# Designing a minibinder against oligoribonuclease

Target, oligoribonuclease: MDKKNNLVWIDLEMTGLDPQHDEIIEIATIVTDAQLNILAEGPVIAVYQPEPILAQMDAWNQKHHGASGLIERVRQSSFNTLEAEAQTLSFLEQYSEKGRSPICGNSICQDRRFLSRLMPRLEAFFHYRNLDVSTIKELVARWYPEHYFHKNTTHQALQDIRDSIDELRHYRQRIFVNPS

Starting binder: QSLRDSMSEEEFDDFMYEARPMLAEAALAGNPEARRLYDKSVPSVGNLTDDDYQAILRLMAEQ

Folding the sequences together gives this model.
Amino acid sequence: MDKKNNLVWIDLEMTGLDPQHDEIIEIATIVTDAQLNILAEGPVIAVYQPEPILAQMDAWNQKHHGASGLIERVRQSSFNTLEAEAQTLSFLEQYSEKGRSPICGNSICQDRRFLSRLMPRLEAFFHYRNLDVSTIKELVARWYPEHYFHKNTTHQALQDIRDSIDELRHYRQRIFVNPS
Amino acid sequence: QSLRDSMSEEEFDDFMYEARPMLAEAALAGNPEARRLYDKSVPSVGNLTDDDYQAILRLMAEQ
Repeated sequence: MDKKNNLVWIDLEMTGLDPQHDEIIEIATIVTDAQLNILAEGPVIAVYQPEPILAQMDAWNQKHHGASGLIERVRQSSFNTLEAEAQTLSFLEQYSEKGRSPICGNSICQDRRFLSRLMPRLEAFFHYRNLDVSTIKELVARWYPEHYFHKNTTHQALQDIRDSIDELRHYRQRIFVNPS
Repeated sequence: QSLRDSMSEEEFDDFMYEARPMLAEAALAGNPEARRLYDKSVPSVGNLTDDDYQAILRLMAEQ
């Protein structure tokens, strides 16, 4: 299997929006080929965080992550941040080539900021460029609003990644010029 | 003349392929120069100056 052109898709859940002070509480990855066919779905890892960290979340994050069941999975997790990084890297190395894939997803610059502080080995596994579906979404909203992709956010990390992949497939089919 | 401008895109990709993991490991190991360079590069590799590229080359040679 030629892994050079495979794409790594990632979703993080965090205790808040500040990459310098907030923590990762969930990580999931999917690997696709260059044509967006899913090759493998990675582990969905709730990342252990101690109660003082969880207690510092604002009311919205406490409510949101409580309602999804993520807070309880975090409390019960056997994986700290370092171990979650290692498990994720072990999966990615089976299906993709180090340094080749951009980091893929929606609003992915925020995820990269968290990774740079908390999971720098995983951050450095990616090429330095991003594949941010939200950039295309912004252009579609302005230039092709009839092709805007509407999705309902789920509470399941793998499904949110599949939705990002589906969004890019939607745009490829409707607004990208097909090779002849 | 900038060192960056002397590299093709492919040459720069190969350079960063080697540099980024080295900087990350050295930063985790406590090297303050590696930490500075790594942190500076992550928002954009365009943040790196010619002096920064020379520092990266020196660090790579020390491996």

All structures and outcomes described here were predicted by computation and have not been verified by measurement.

## 1. L28→W

The starting binder served as the first working design. Its L28, in helix 1, rested against target P120 and R121. Grafting on L28→W was predicted to loosen its grip greatly. No reliable binding pose emerged, perhaps because tryptophan was too bulky for this site, and leucine stayed.

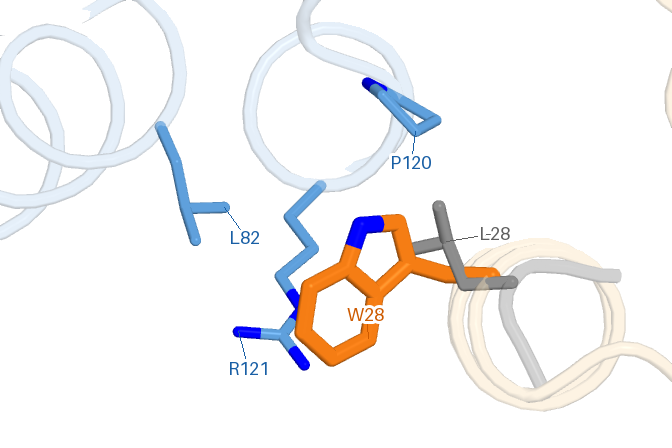
Binder L28→W, with the old side chain gray, the new one orange, and target L82, P120 and R121 blue. The close-ups each come from a single predicted structure, whose polar contacts are dashed; the discussion ignores those that don't recur across predictions.

## 2. P21→V

Binder P21, in helix 1, lay against target K98. The P21→V candidate, set against the working design, was a far weaker binder in the prediction and was discarded. It could not be placed with confidence, and the original contact did not explain why.

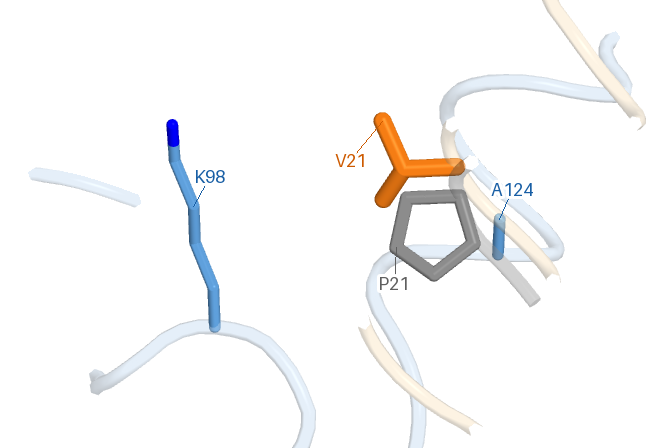
Binder P21→V beside target K98 and A124.

## 3. V42→E

In helix 2, binder V42 touched target R112, S116 and E123. Once V42→E was introduced, predicted binding became much weaker, with no dependable pose. The new carboxylate may have been repelled by target E123, and valine was retained.

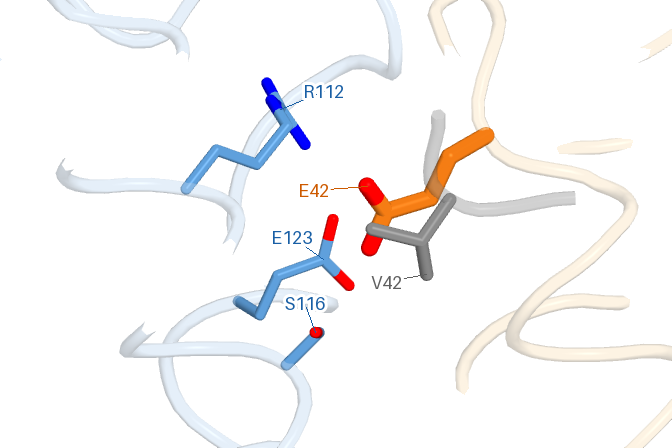
Binder V42→E, laid onto the earlier pose, near target R112, S116 and E123.

## 4. P21→F, E25→Q and L28→E

Binder P21 touched target K98, E25 formed a salt bridge with target R121, and L28 covered target P120 and R121. The prediction for P21→F, E25→Q and L28→E together was a large loss in affinity. The rejected candidate had no convincing pose. Removing a charge pair and a hydrophobic contact could both have hurt, but their effects were inseparable.

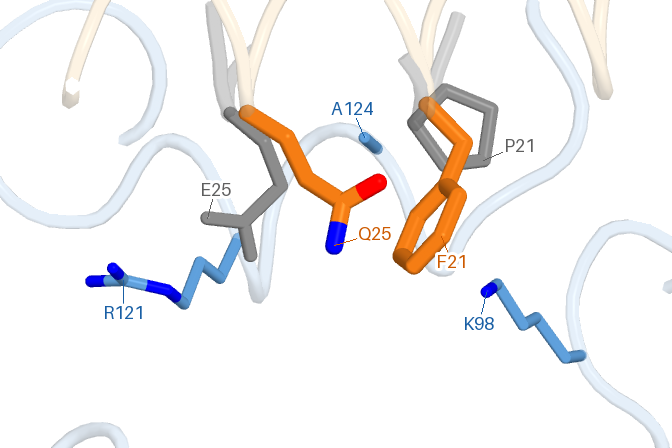
Binder P21→F and E25→Q on the earlier pose, with target K98, R121 and A124.

## 5. A24→V

Binder A24, in helix 1, contacted target P120. According to the model, A24→V likely made the binder much tighter. Valine reached target R121 as well as P120, suggesting that its branched, nonpolar side chain filled space that alanine's methyl group left empty. This candidate became the working design.

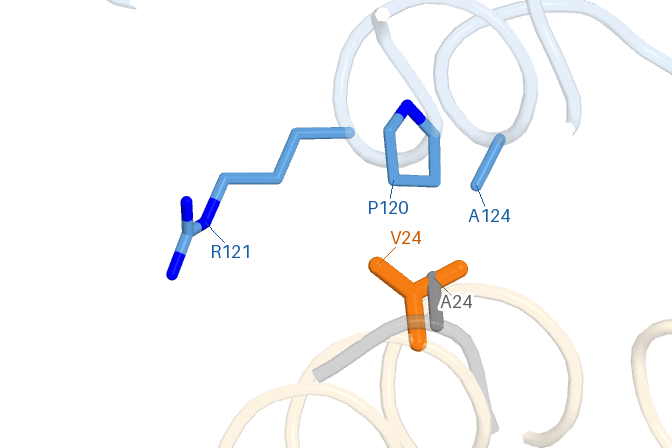
Binder A24→V beside target P120, R121 and A124.

## 6. L3→V, P21→Q and A26→L

Binder P21 now only grazed target A124, while L3, in a loop, and A26, in helix 1, had no persistent target contacts. With L3→V, P21→Q and A26→L, the predicted grip tightened, and all three entered the working design.

Q21 formed a hydrogen bond to the backbone of target A124, whereas V3 and L26 remained outside the interface. Binder Y17 gained contact with target F125, and binder R20 lost both its hydrogen bond to the target F126 backbone and its packing on Y128. Glutamine's amide, which can bond where a proline ring cannot, was a plausible contributor, but it was not tested alone.

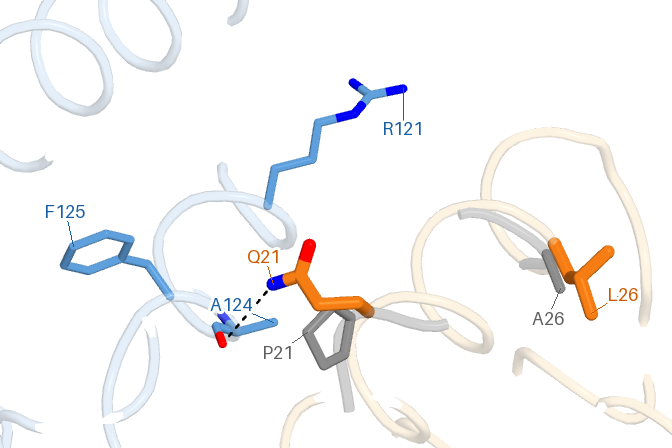
Binder P21→Q and A26→L with target R121, A124 and F125.

## 7. D39→L

Binder D39, in helix 2, made no lasting contact with the target. Grafting D39→L onto the working design sharply loosened its modelled grip and left the pose uncertain. Interface contacts did not account for this, and aspartate stayed.

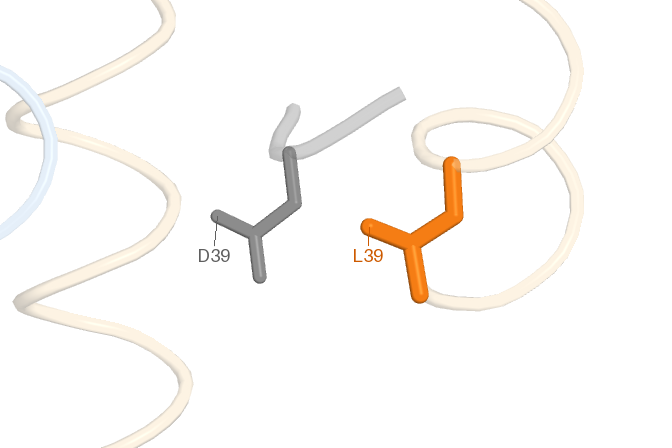
Binder D39→L on the earlier pose, with no target residue close enough to draw.

## 8. S2→T, Q21→A and V24→A

Binder Q21 bonded to the target A124 backbone, V24 lay against target P120 and R121, and loop residue S2 had no steady partner. The candidate with S2→T, Q21→A and V24→A was predicted to be a far weaker binder than the working design and was dropped.

T2 stayed unengaged, A21 merely brushed target A124, and A24 reached only P120. Binder Y17 also lost target F125, and binder Y38 stopped packing against target E123. Reversing the favorable substitution of candidate 5 probably explained part of the loss.

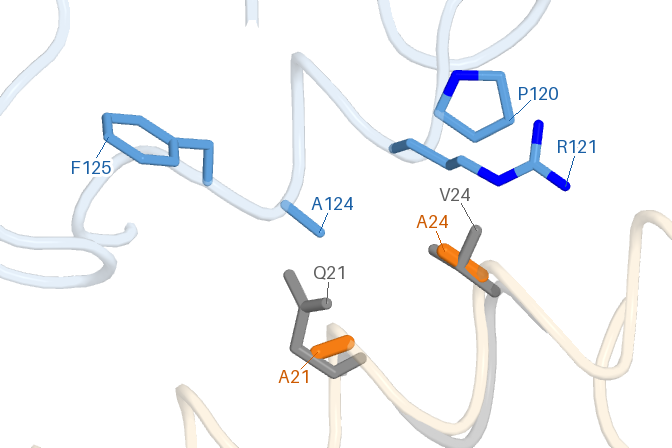
Binder V24→A and Q21→A with target P120, R121, A124 and F125.

## 9. A27→S

Binder A27, in helix 1, had no regular target contact. Once A27→S was introduced, predicted binding became neither appreciably tighter nor weaker. Serine also stayed clear of the target, where a small added hydroxyl presumably mattered little. The working design kept alanine.

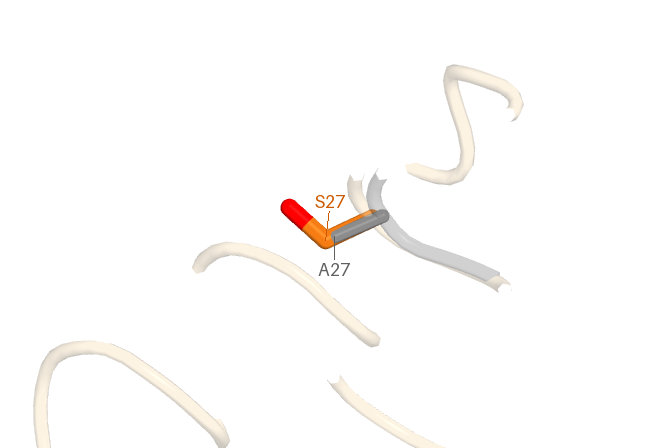
Binder A27→S, with no target residue within drawing distance.

## 10. Y17→Q

Binder Y17, in helix 1, lay across target K98, G99 and F125. The computed verdict on Y17→Q was a large loss in affinity, so tyrosine remained.

Q17 touched target G99 and hydrogen-bonded to the K98 backbone but missed F125. Binder R20 exchanged packing on target A124 for Y128, while binder Q21 traded its A124 bond for contact with K98. A new polar bond apparently could not replace the broad surface of an aromatic ring.

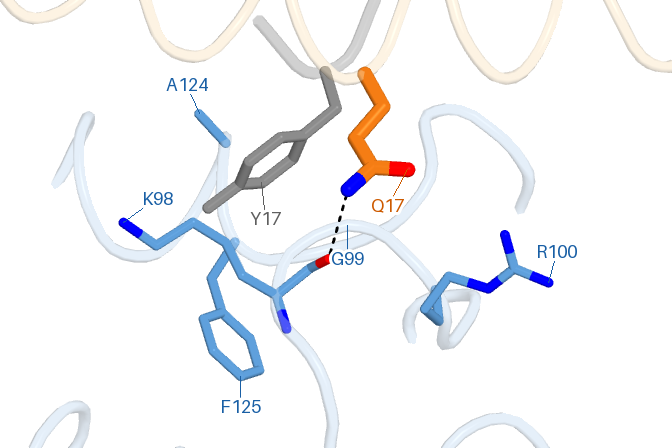
Binder Y17→Q among target K98, G99, R100, A124 and F125.

## 11. S2→T, V24→A and D50→E

Binder V24 contacted target P120 and R121, whereas S2 and helix 3 residue D50 lacked stable target contacts. Together, S2→T, V24→A and D50→E were predicted to make the binder much looser, with no trustworthy pose, and were not kept. Given candidate 5, shrinking V24 was the likeliest cause, although the other substitutions could have contributed.

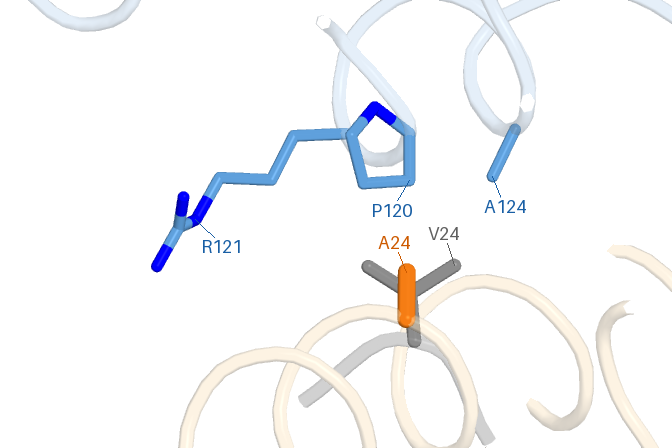
Binder V24→A beside target P120, R121 and A124.

## 12. V24→E, E25→G and V45→R

Binder V24 packed against target P120 and R121, E25 paired with R121, and loop residue V45 touched target Y128. With V24→E, E25→G and V45→R, the modelled grip loosened greatly. No clear pose survived, and the candidate was set aside. Charging hydrophobic positions, removing a salt bridge and putting flexible glycine in a helix were all possible causes.

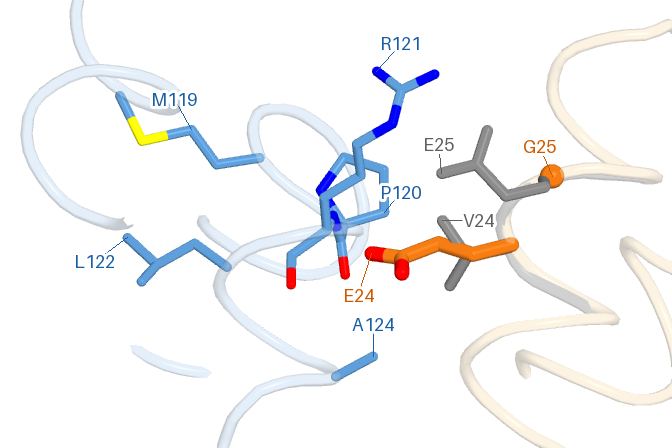
Binder V24→E and E25→G on the earlier pose, near target residues including P120, R121 and A124.

## 13. Y17→W

Binder Y17 still contacted target K98, G99 and F125. Grafting Y17→W onto the working design loosened its predicted grip, though less than glutamine had. Tryptophan held K98 and G99 but not F125, and binder R20 again lost target A124. The larger ring seemed only a partial replacement for tyrosine, which was retained.

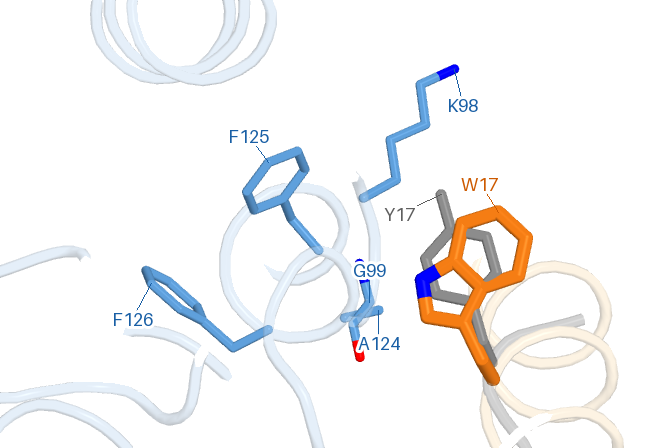
Binder Y17→W among target K98, G99, A124, F125 and F126.

## 14. E9→Y

Binder E9, in helix 1, formed a salt bridge with target R129. Set against the working design, the E9→Y candidate was computed to bind more weakly and was not adopted. Neutral tyrosine found no steady target contact, so the loss probably reflected the missing charge pair.

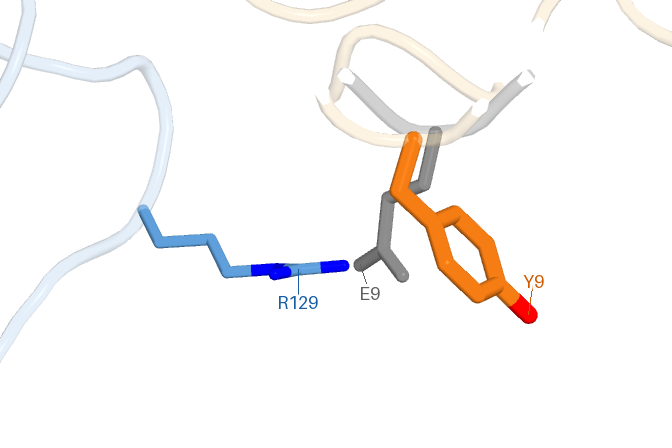
Binder E9→Y beside target R129.

## 15. R20→V, E25→W and V42→N

Binder R20, in helix 1, paired with target E123 and touched A124, while lying near the like charge of R112. Binder E25 paired with target R121, and V42 touched target S116. Once R20→V, E25→W and V42→N were introduced, expected binding became far weaker and the pose unreliable. Losing the salt bridges plausibly outweighed any relief from repulsion, though no substitution was isolated. The working design stood.

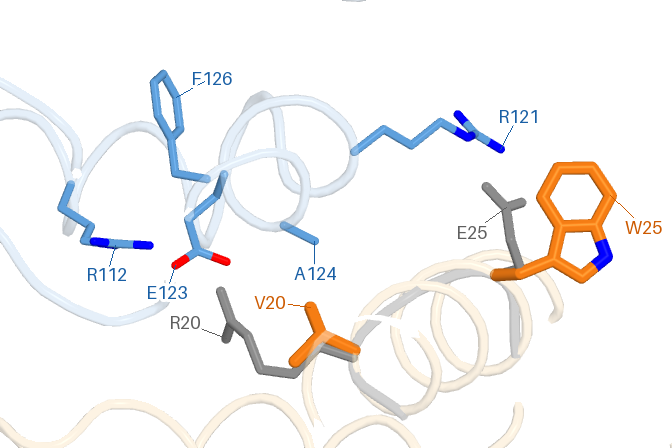
Binder R20→V and E25→W on the earlier pose, with target R112, R121, E123, A124 and F126.

## 16. E25→Q

Binder E25 both packed against target R121 and formed a salt bridge with it. By the model's estimate, E25→Q likely made the binder much looser, and glutamate stayed. No pose could be assigned confidently. Because glutamine has nearly the same shape but no charge, the negative charge appeared important, consistent with the losses in every other candidate that removed it.

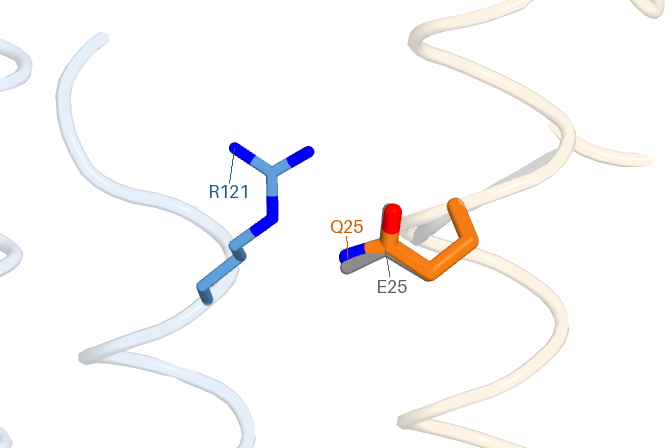
Binder E25→Q on the earlier pose, beside target R121.

## 17. L23→G, A27→G and D50→E

Binder L23 and A27, in helix 1, and D50, in helix 3, had no sustained target contacts. With L23→G, A27→G and D50→E, the predicted grip loosened greatly, and the candidate was rejected.

The new residues did not engage the target either, yet binder R20, L28 and Y38 lost their packing on target A124, P120 and S116, respectively. The glycines may have destabilized helix 1, although D50→E could not be ruled out.

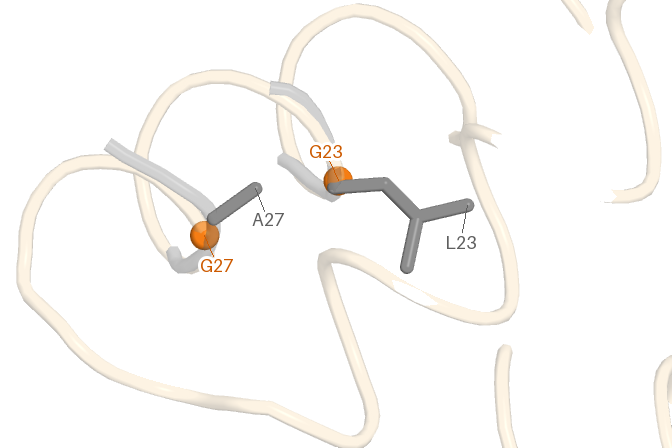
Binder L23→G and A27→G, with no target residue near enough to show.

## The final design

Candidate 6 was the best overall. It carried L3→V, P21→Q, A24→V and A26→L and was predicted to bind far better than the starting design, with a confidently modelled interface.

Final binder: QSVRDSMSEEEFDDFMYEARQMLVELALAGNPEARRLYDKSVPSVGNLTDDDYQAILRLMAEQ

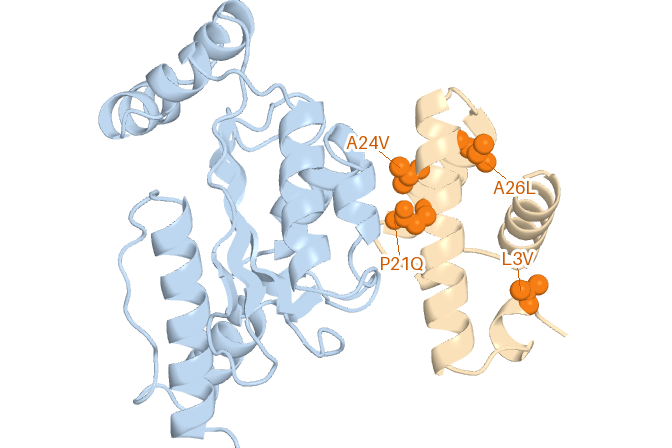
The final complex, with the target pale blue, the binder pale orange, and side chains that differ from the start as orange spheres.

## What the target wants from a binder

The predictions favored medium-sized hydrophobic side chains over target P120 and R121, namely binder V24 and L28. They also favored acidic residues at binder positions 25 and 9, opposite target R121 and R129. Tyrosine at 17 spanned target K98, G99 and F125 as neither glutamine nor tryptophan did.

Binder Q21, bonded to the target A124 backbone, and binder R20, paired with target E123, also appeared useful, though that evidence came from combined substitutions. Binder F12, M16 and V45 packed against target Y128, D13 hydrogen-bonded to target H127 and Y128, and Y38 engaged target S116, P120 and E123. None of these was varied alone.

The predictions argued against neutralizing binder E25, shrinking V24, or placing valine at 21, tryptophan at 28 or glutamate at 42. Outside the interface, they disfavored leucine at 39 and probably glycines within helix 1, so a position without target contacts was not necessarily free to change.